# Fitting a nanobody to the sulfur reduction protein DsrE

A surface that mixes acidic, basic and uncharged side chains poses a chemical problem: a binder must push water aside without leaving polar groups unpaired. The site considered here, on the sulfur reduction protein DsrE from the Terrabacteria group, spread such a mixture across helices, strands and loops. The binder was a 120-residue nanobody with three binding loops, CDR1, CDR2 and CDR3.

Target sequence, possibly one domain of the protein: MKTLTMFLTTTPYAYENTHTAIQLARAALDKGYAVNLFASADGVHNFSRDQNPKGLPHASKEFAELMARGLRVELCGTCLNFRGIGADDFLPGAEPSSMKRLFGLMKLSDVFITLGS

Starting nanobody: QVQLVESGGGLVQAGGSLRLSCAASGSTDIIYTIGWYRQAPGKQREVVATSLDEDGFYYADSVKGRFTISRDNDKNTVDLQMNNLKPEDTADYYCRARDDEDDDGFADYWGQGTQVTVSS

Folding the sequences together gives this model.
Amino acid sequence: MKTLTMFLTTTPYAYENTHTAIQLARAALDKGYAVNLFASADGVHNFSRDQNPKGLPHASKEFAELMARGLRVELCGTCLNFRGIGADDFLPGAEPSSMKRLFGLMKLSDVFITLGS
Amino acid sequence: QVQLVESGGGLVQAGGSLRLSCAASGSTDIIYTIGWYRQAPGKQREVVATSLDEDGFYYADSVKGRFTISRDNDKNTVDLQMNNLKPEDTADYYCRARDDEDDDGFADYWGQGTQVTVSS
């Protein structure tokens, strides 16, 4: 089984990276990949609960659907702490994590994609 | 092969304290994170407190200032000091460890859980 990891550092609704991540994850899951997403910096906001996008696809809802299909989501814990984002504020199933884990994912993955600004 | 054994759960009145302990055994030399999760009846499992790495810990907002996690790498234990307990803290509490195996990712290990009941 092949493994895809995406490193997402940009906020939803301001950049196309969120849409790209959703579509790549969906396609990779459809092909039987193990799929990881590591969010850092402003990318952690993709996983906030209770988003209300008007006229745009709902980022956290789409990610929640992908997570139910096996997408593993890890959030930089230091980035969460810096932004005051608590566990009540992001999707269940997304995990606080560290940059050390990101480097481990880079080593383990067959494909590693950076989605940043 | 990591085994996790929780202890310290029980019944306590609101405002009281409990100390949970998790002992890890087996192939523990590569455990990179260890922490506490909880699940109340009818709710999803949630993080309470966990190590982020060598440098710090992450706490759920609902427990900040009341709960303190501590890790003893020499004993391979992680304790959760729970102060000023509230009925909302009633849940099954689980210890979780992750290691950095060279597989499809890192292995997850869960304990069997310990029940905490906070009565009003």

All structures and binding effects described here were computed, not measured. Residues are numbered sequentially along each chain, without an antibody numbering scheme. Each trial introduced mutations into the running best and was compared with it.

## CDR2 and the base of CDR3

Trial 1 made Y58L in CDR2. The starting nanobody had no reliable pose, so Tyr58 had no assignable contacts. In the presence of Y58L, predicted binding appeared enhanced, and the variant became the running best. Leu58 nestled against target Leu80, Asn81, Ala87 and Pro96. A compact aliphatic side chain probably suited this largely nonpolar patch better than a long phenol.

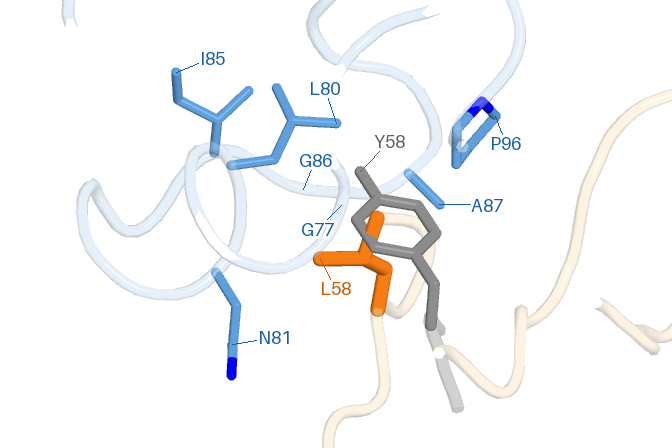
Y58L near target Leu80, Asn81, Ala87 and Pro96, with the old side chain gray, the new one orange and target residues blue. Here and below, any dashes link polar atoms that lie close in one sampled model; the text follows the consensus of the predictions, so the two can differ.

Trial 2 made D99W in CDR3, where Asp99 only grazed target Arg101. As I read the prediction, this was a non-event for binding, and it was not kept. The tryptophan found no lasting partner, although binder Asp100 gained a salt bridge to target Arg101. A large ring presumably offered little without a surface to cover.

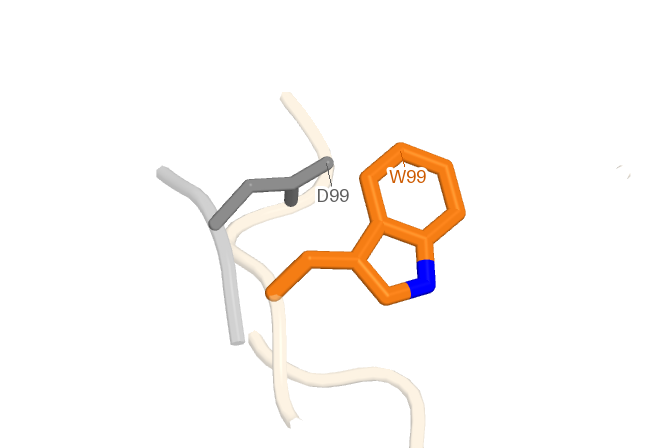
D99W, with no target residue near enough to draw.

Trial 3 made L52A+Y59D in CDR2. Leu52 had rested on target Gly77, and Tyr59 had shared a backbone-to-backbone hydrogen bond with target Ala87. With this pair adopted, the modelled binder held the target about as before, so the running best stood. Both contacts survived, plausibly because alanine could still reach Gly77 and the backbone bond needed no particular side chain.

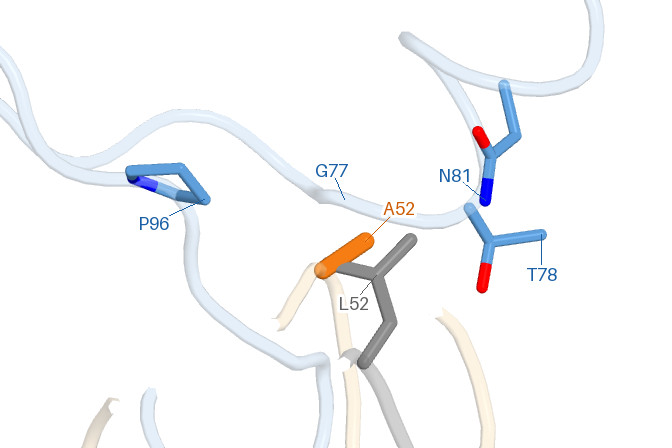
L52A near target Gly77, Thr78, Asn81 and Pro96.

## The CDR3 flank and the CDR2 contact surface

Trial 4 made D104Y in CDR3, where Asp104 barely reached target Arg72 and Leu108. Predicted affinity following D104Y turned out higher, and the mutation was carried forward. Tyr104 lay against target Thr3 and made a backbone hydrogen bond to Arg72, while binder Tyr32, Asp55 and Asp100 gained contacts too. The ring likely covered strand surface that the short carboxylate could not.

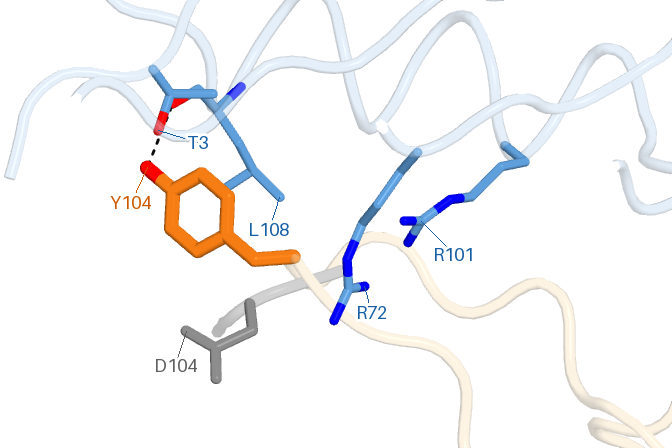
D104Y near target Thr3, Arg72, Arg101 and Leu108.

Trial 5 made L52V in CDR2, where Leu52 now touched both Gly77 and Pro96 of the target. Binding was modelled for L52V, which hurt it badly, and the variant was dropped. Val52 kept only Gly77, and binder Tyr32 lost its hold on target Pro96 and Ser97. That disturbance may have been the cost in this background. Size alone was a poor explanation, since the smaller alanine had been tolerated in trial 3.

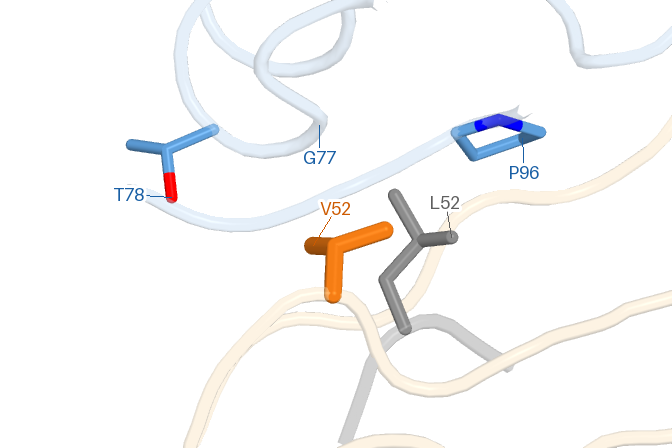
L52V near target Gly77, Thr78 and Pro96.

Trial 6 made D103E in CDR3, where Asp103 had a backbone hydrogen bond to target Arg101. The computed affinity went down, and the running best was retained. Glu103 leaned on target Leu108 instead, and binder Tyr32 again lost contacts with Pro96 and Ser97. Even with charge conserved, one extra methylene apparently shifted how the loop sat.

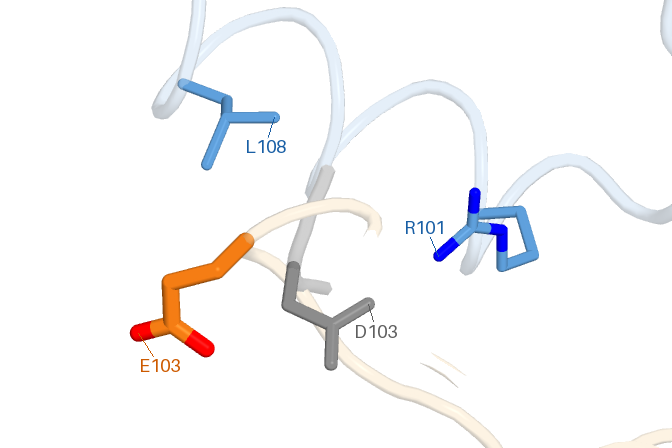
D103E near target Arg101 and Leu108.

Trial 7 made F57H+D100Y. Phe57 in CDR2 had only brushed target Asn81, while Asp100 in CDR3 had a hydrogen bond to target Ser98 and a salt bridge to target Lys100. With both mutations present, predicted binding appeared stronger, and this became the running best.

His57 remained marginal, but Tyr100 packed against target Glu74 and Arg101, and binder Thr33 engaged target Glu95 and Pro96. Aromatic rings can lie along the stems of charged side chains, which may have outweighed the loss of salt bridges from binder positions 100 and 101. Neither mutation was tested alone.

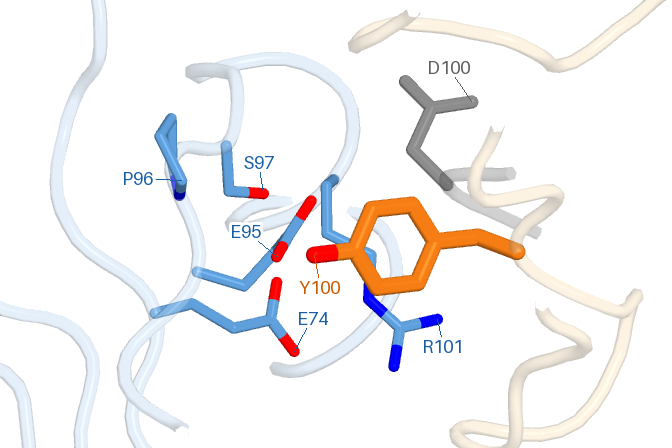
D100Y near target Glu74, Glu95, Pro96, Ser97 and Arg101, with the old binder overlaid on the new pose.

## The CDR3 tip, CDR1 and their neighbors

Trial 8 made D102G in CDR3, where Asp102 scarcely met target Leu108. To my eye, the modelled effect on binding was negligible, and the mutation was left behind. Gly102 merely skimmed target Arg101, suggesting that the aspartate had contributed little.

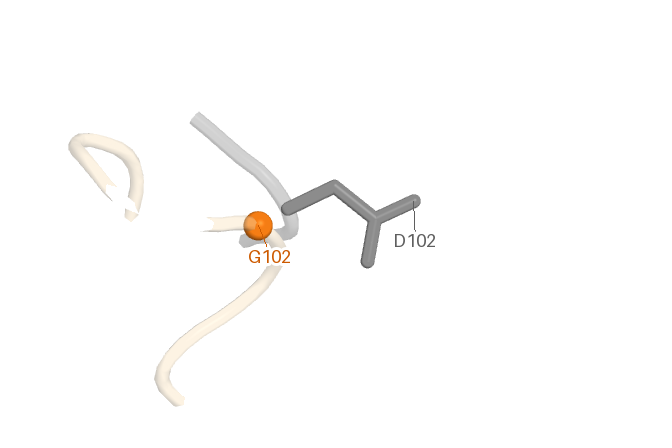
D102G, with no target residue within drawing range.

Trial 9 made I30S in CDR1, where Ile30 had no persistent target contact. Once serine was in place, the nanobody was expected to bind much as before, and the running best stayed. Ser30 also made no steady contact, consistent with a position outside the interface.

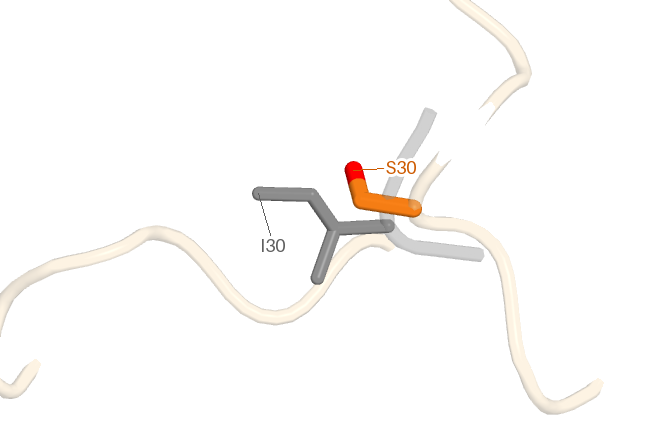
I30S, with no target residue close enough to show.

Trial 10 made Y32N+H57T. Tyr32 in CDR1 had covered target Pro96, Ser97 and Ser98, while His57 in CDR2 hardly touched target Asn81. Computed affinity following the pair was lower, and it was discarded. Asn32 hydrogen-bonded to Ser98 and the Thr57 backbone to Asn81, but binder Thr33 lost its contacts. The new bonds perhaps failed to repay the lost aromatic packing, though the two effects were not separated.

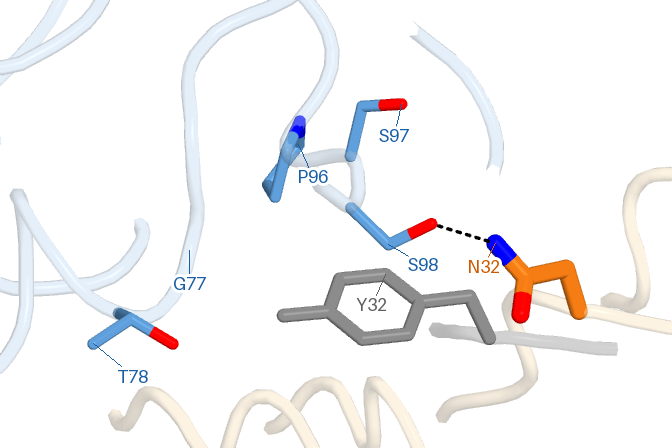
Y32N near target Gly77, Thr78, Pro96, Ser97 and Ser98.

Trial 11 made Y59Q+R98Y. Tyr59 in CDR2 had its backbone bond to target Ala87, and Arg98 in CDR3 both packed against target Glu95 and formed a salt bridge with it. When evaluated, the pair severely hurt predicted binding and was rejected. Gln59 preserved the backbone bond, whereas Tyr98 kept the packing without the charge pairing. The missing salt bridge was the likelier cause, although no variant isolated it.

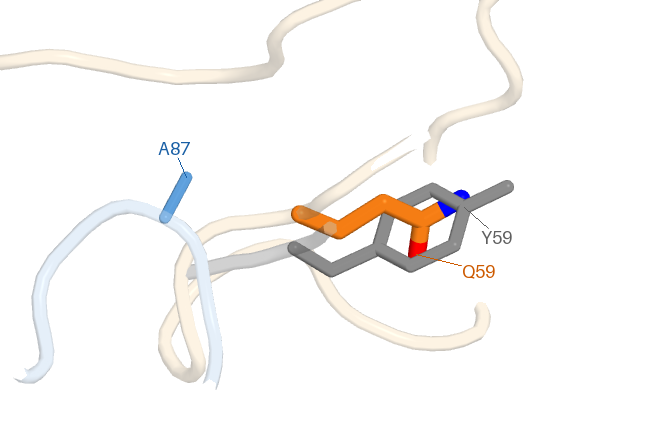
Y59Q beside target Ala87.

## CDR2 against the Thr78 helix

Trial 12 made D55R in CDR2. Asp55 had packed on and hydrogen-bonded to target Thr78, with a further backbone bond to Asn81. Predicted affinity fell sharply, and the variant was dropped. No dependable pose emerged, so contacts could not explain the result. A long cation may simply have been hard to accommodate against this helix.

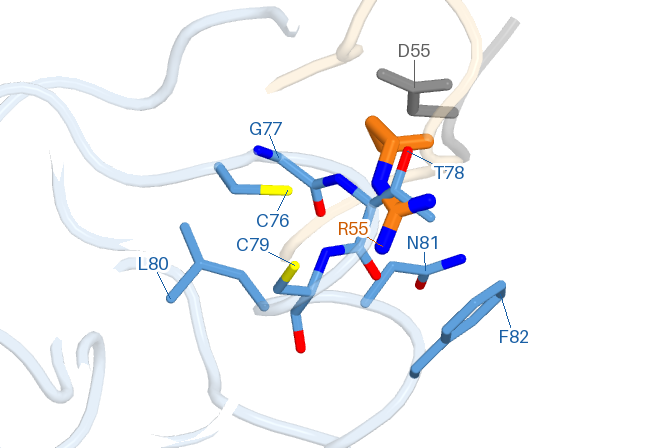
D55R near target Cys76 through Phe82, with the variant overlaid on the earlier design's pose.

Trial 13 made D55G, starting from the same contacts with target Thr78 and Asn81. With glycine present, modelled binding appeared diminished, and Asp55 was retained. Gly55 had no stable contact, and binder Tyr32 and Thr33 slipped off target Pro96. Since removing the side chain also cost binding in the model, the aspartate probably helped seat the loop.

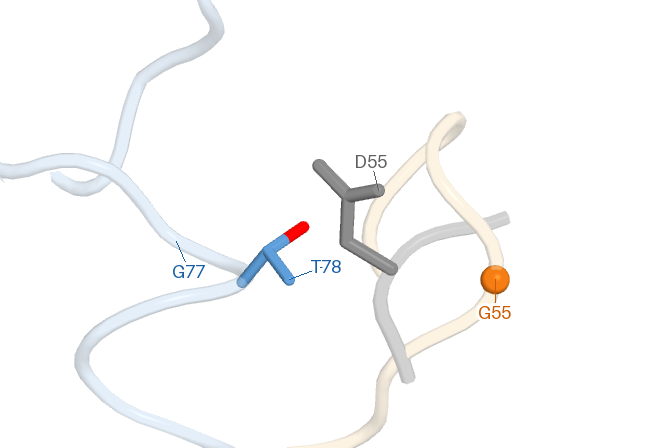
D55G near target Gly77 and Thr78.

Trial 14 made T33M+D55L. Thr33 in CDR1 had hydrogen-bonded to target Glu95 and touched Pro96, while Asp55 held Thr78 and Asn81. I read the prediction as a loss for binding, and the pair was not kept. Met33 made no lasting contact, and Leu55 packed on target Thr78 and Phe82 without hydrogen bonding. Either swap of a short polar group for a greasy one could have been responsible.

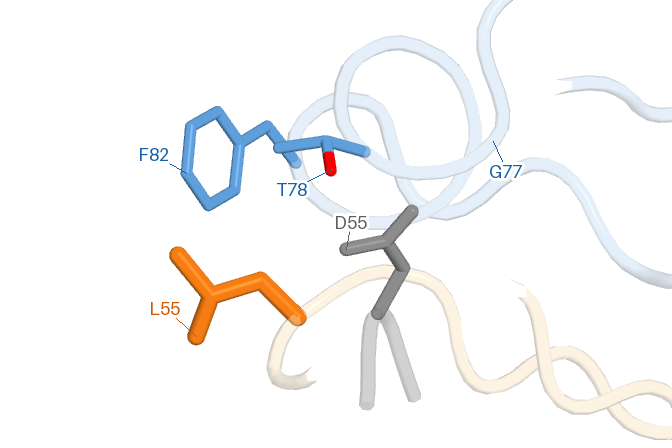
D55L near target Gly77, Thr78 and Phe82.

## Across the three loops

Trial 15 made Y59W+E101R. Tyr59 in CDR2 had its backbone bond to target Ala87, and Glu101 in CDR3 lightly touched target Arg101. With the variant adopted, the binder was predicted to hold about as tightly, so the running best stood. Trp59 kept its bond, and the new arginine bonded through its backbone to target Arg101. Main-chain contacts would plausibly be indifferent to such changes in bulk and charge.

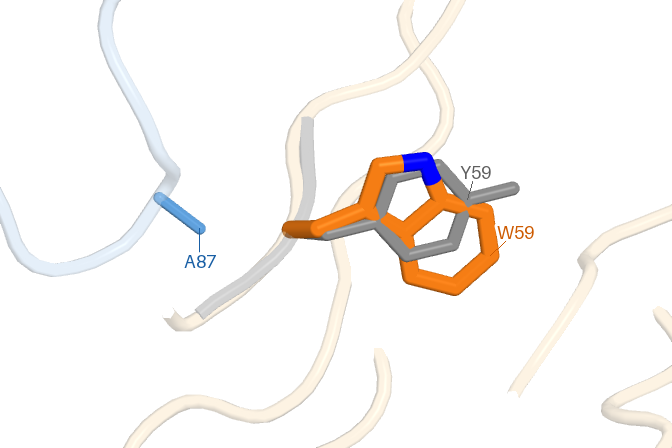
Y59W beside target Ala87.

Trial 16 made I30S+L52V. Ile30 in CDR1 still lacked a steady partner, and Leu52 in CDR2 rested on target Gly77 and Pro96. Predicted affinity turned out higher, and the pair entered the running best. Ser30 stayed out of contact, but Val52 now met target Gly77, Pro96, Ser97 and Ser98. Binder Thr50 reached Pro96, and Thr33 bonded to that proline's backbone.

Separately, I30S had been neutral and L52V very damaging in the predictions. However, the valine had been tried before F57H+D100Y, which may have repositioned the loops enough for it to fit. Cooperation with Ser30 could not be excluded.

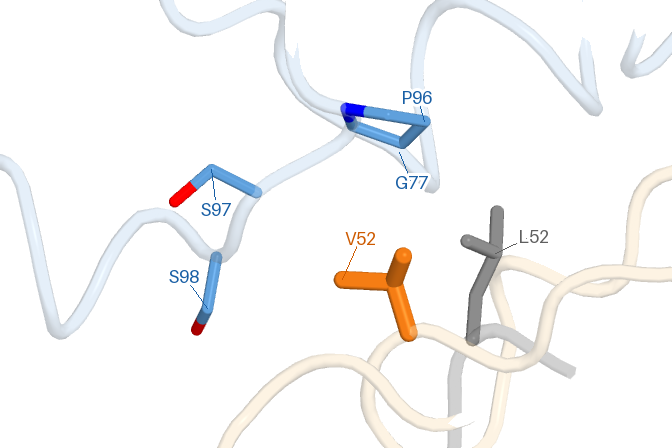
L52V near target Gly77, Pro96, Ser97 and Ser98.

Trial 17 made D53S+G105D. Asp53 in CDR2 had hydrogen-bonded to target Ser98, and Gly105 in CDR3 just grazed target Arg72. Binding was computed for the pair, which weakened it, and the running best remained. Neither new residue held a contact, and binder Tyr32 also left Ser98. The lost hydrogen bond was a plausible cause, but Asp105 might have shared the blame.

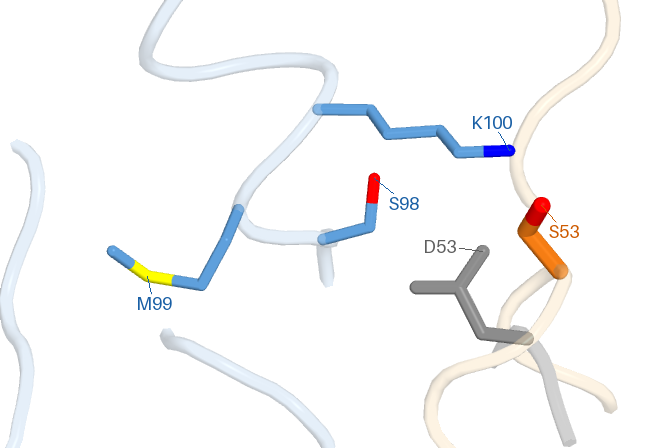
D53S near target Ser98, Met99 and Lys100.

Trial 18 made L58I+Y59R in CDR2. Leu58 had packed on target Leu80, Asn81, Ala87 and Pro96, beside the backbone bond from Tyr59 to Ala87. Predicted affinity stayed essentially flat, and the pair was not carried forward. Ile58 kept those partners and added target Phe90, while Arg59 kept the bond. The patch seemingly accepted either branched aliphatic residue.

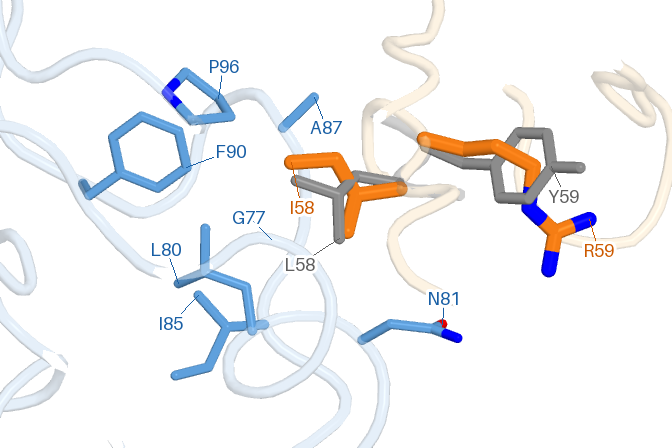
L58I+Y59R near target Gly77, Leu80, Asn81, Ile85, Ala87, Phe90 and Pro96.

## The assembled interface

The overall best came from trial 16 and carried I30S+L52V+F57H+Y58L+D100Y+D104Y. It had a confidently modelled interface and was predicted to bind far better than the starting nanobody.

Final nanobody: QVQLVESGGGLVQAGGSLRLSCAASGSTDSIYTIGWYRQAPGKQREVVATSVDEDGHLYADSVKGRFTISRDNDKNTVDLQMNNLKPEDTADYYCRARDYEDDYGFADYWGQGTQVTVSS

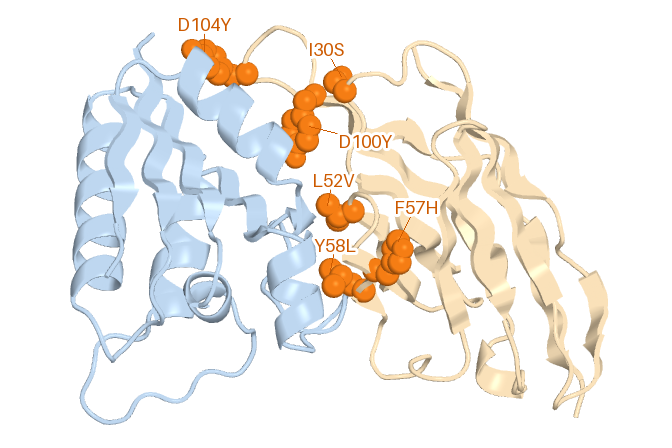
The whole final complex, with the target pale blue, the binder pale orange and side chains that differ from the start as orange spheres.

The predictions favored compact nonpolar side chains around target Pro96: leucine or isoleucine at binder position 58 and, in the final background, valine at 52. They favored tyrosines along the polar surfaces, with binder Tyr32 on target Ser98, Lys100 and Arg101, Tyr100 on Glu74 and Arg101, and Tyr104 on Thr3 and Arg72.

The preferred polar contacts were binder Arg98 and Arg96 paired with target Glu95, Asp53 at Ser98, Thr33 at the Pro96 backbone, and Asp55 against the Thr78 helix. Several of these preferences rested on paired mutations, and Arg96 was never varied. Binder position 59 bonded to target Ala87 through its backbone with every side chain tried, while changes at 30, 99 and 102 mattered little on their own.

The predictions argued against replacing binder Asp55, especially with arginine, against lengthening Asp103, and, less directly, against giving up the Arg98 charge or the Tyr32 ring. They also favored retesting a mutation after the rest of the binder had changed, since the same valine appeared in both a large loss and a gain.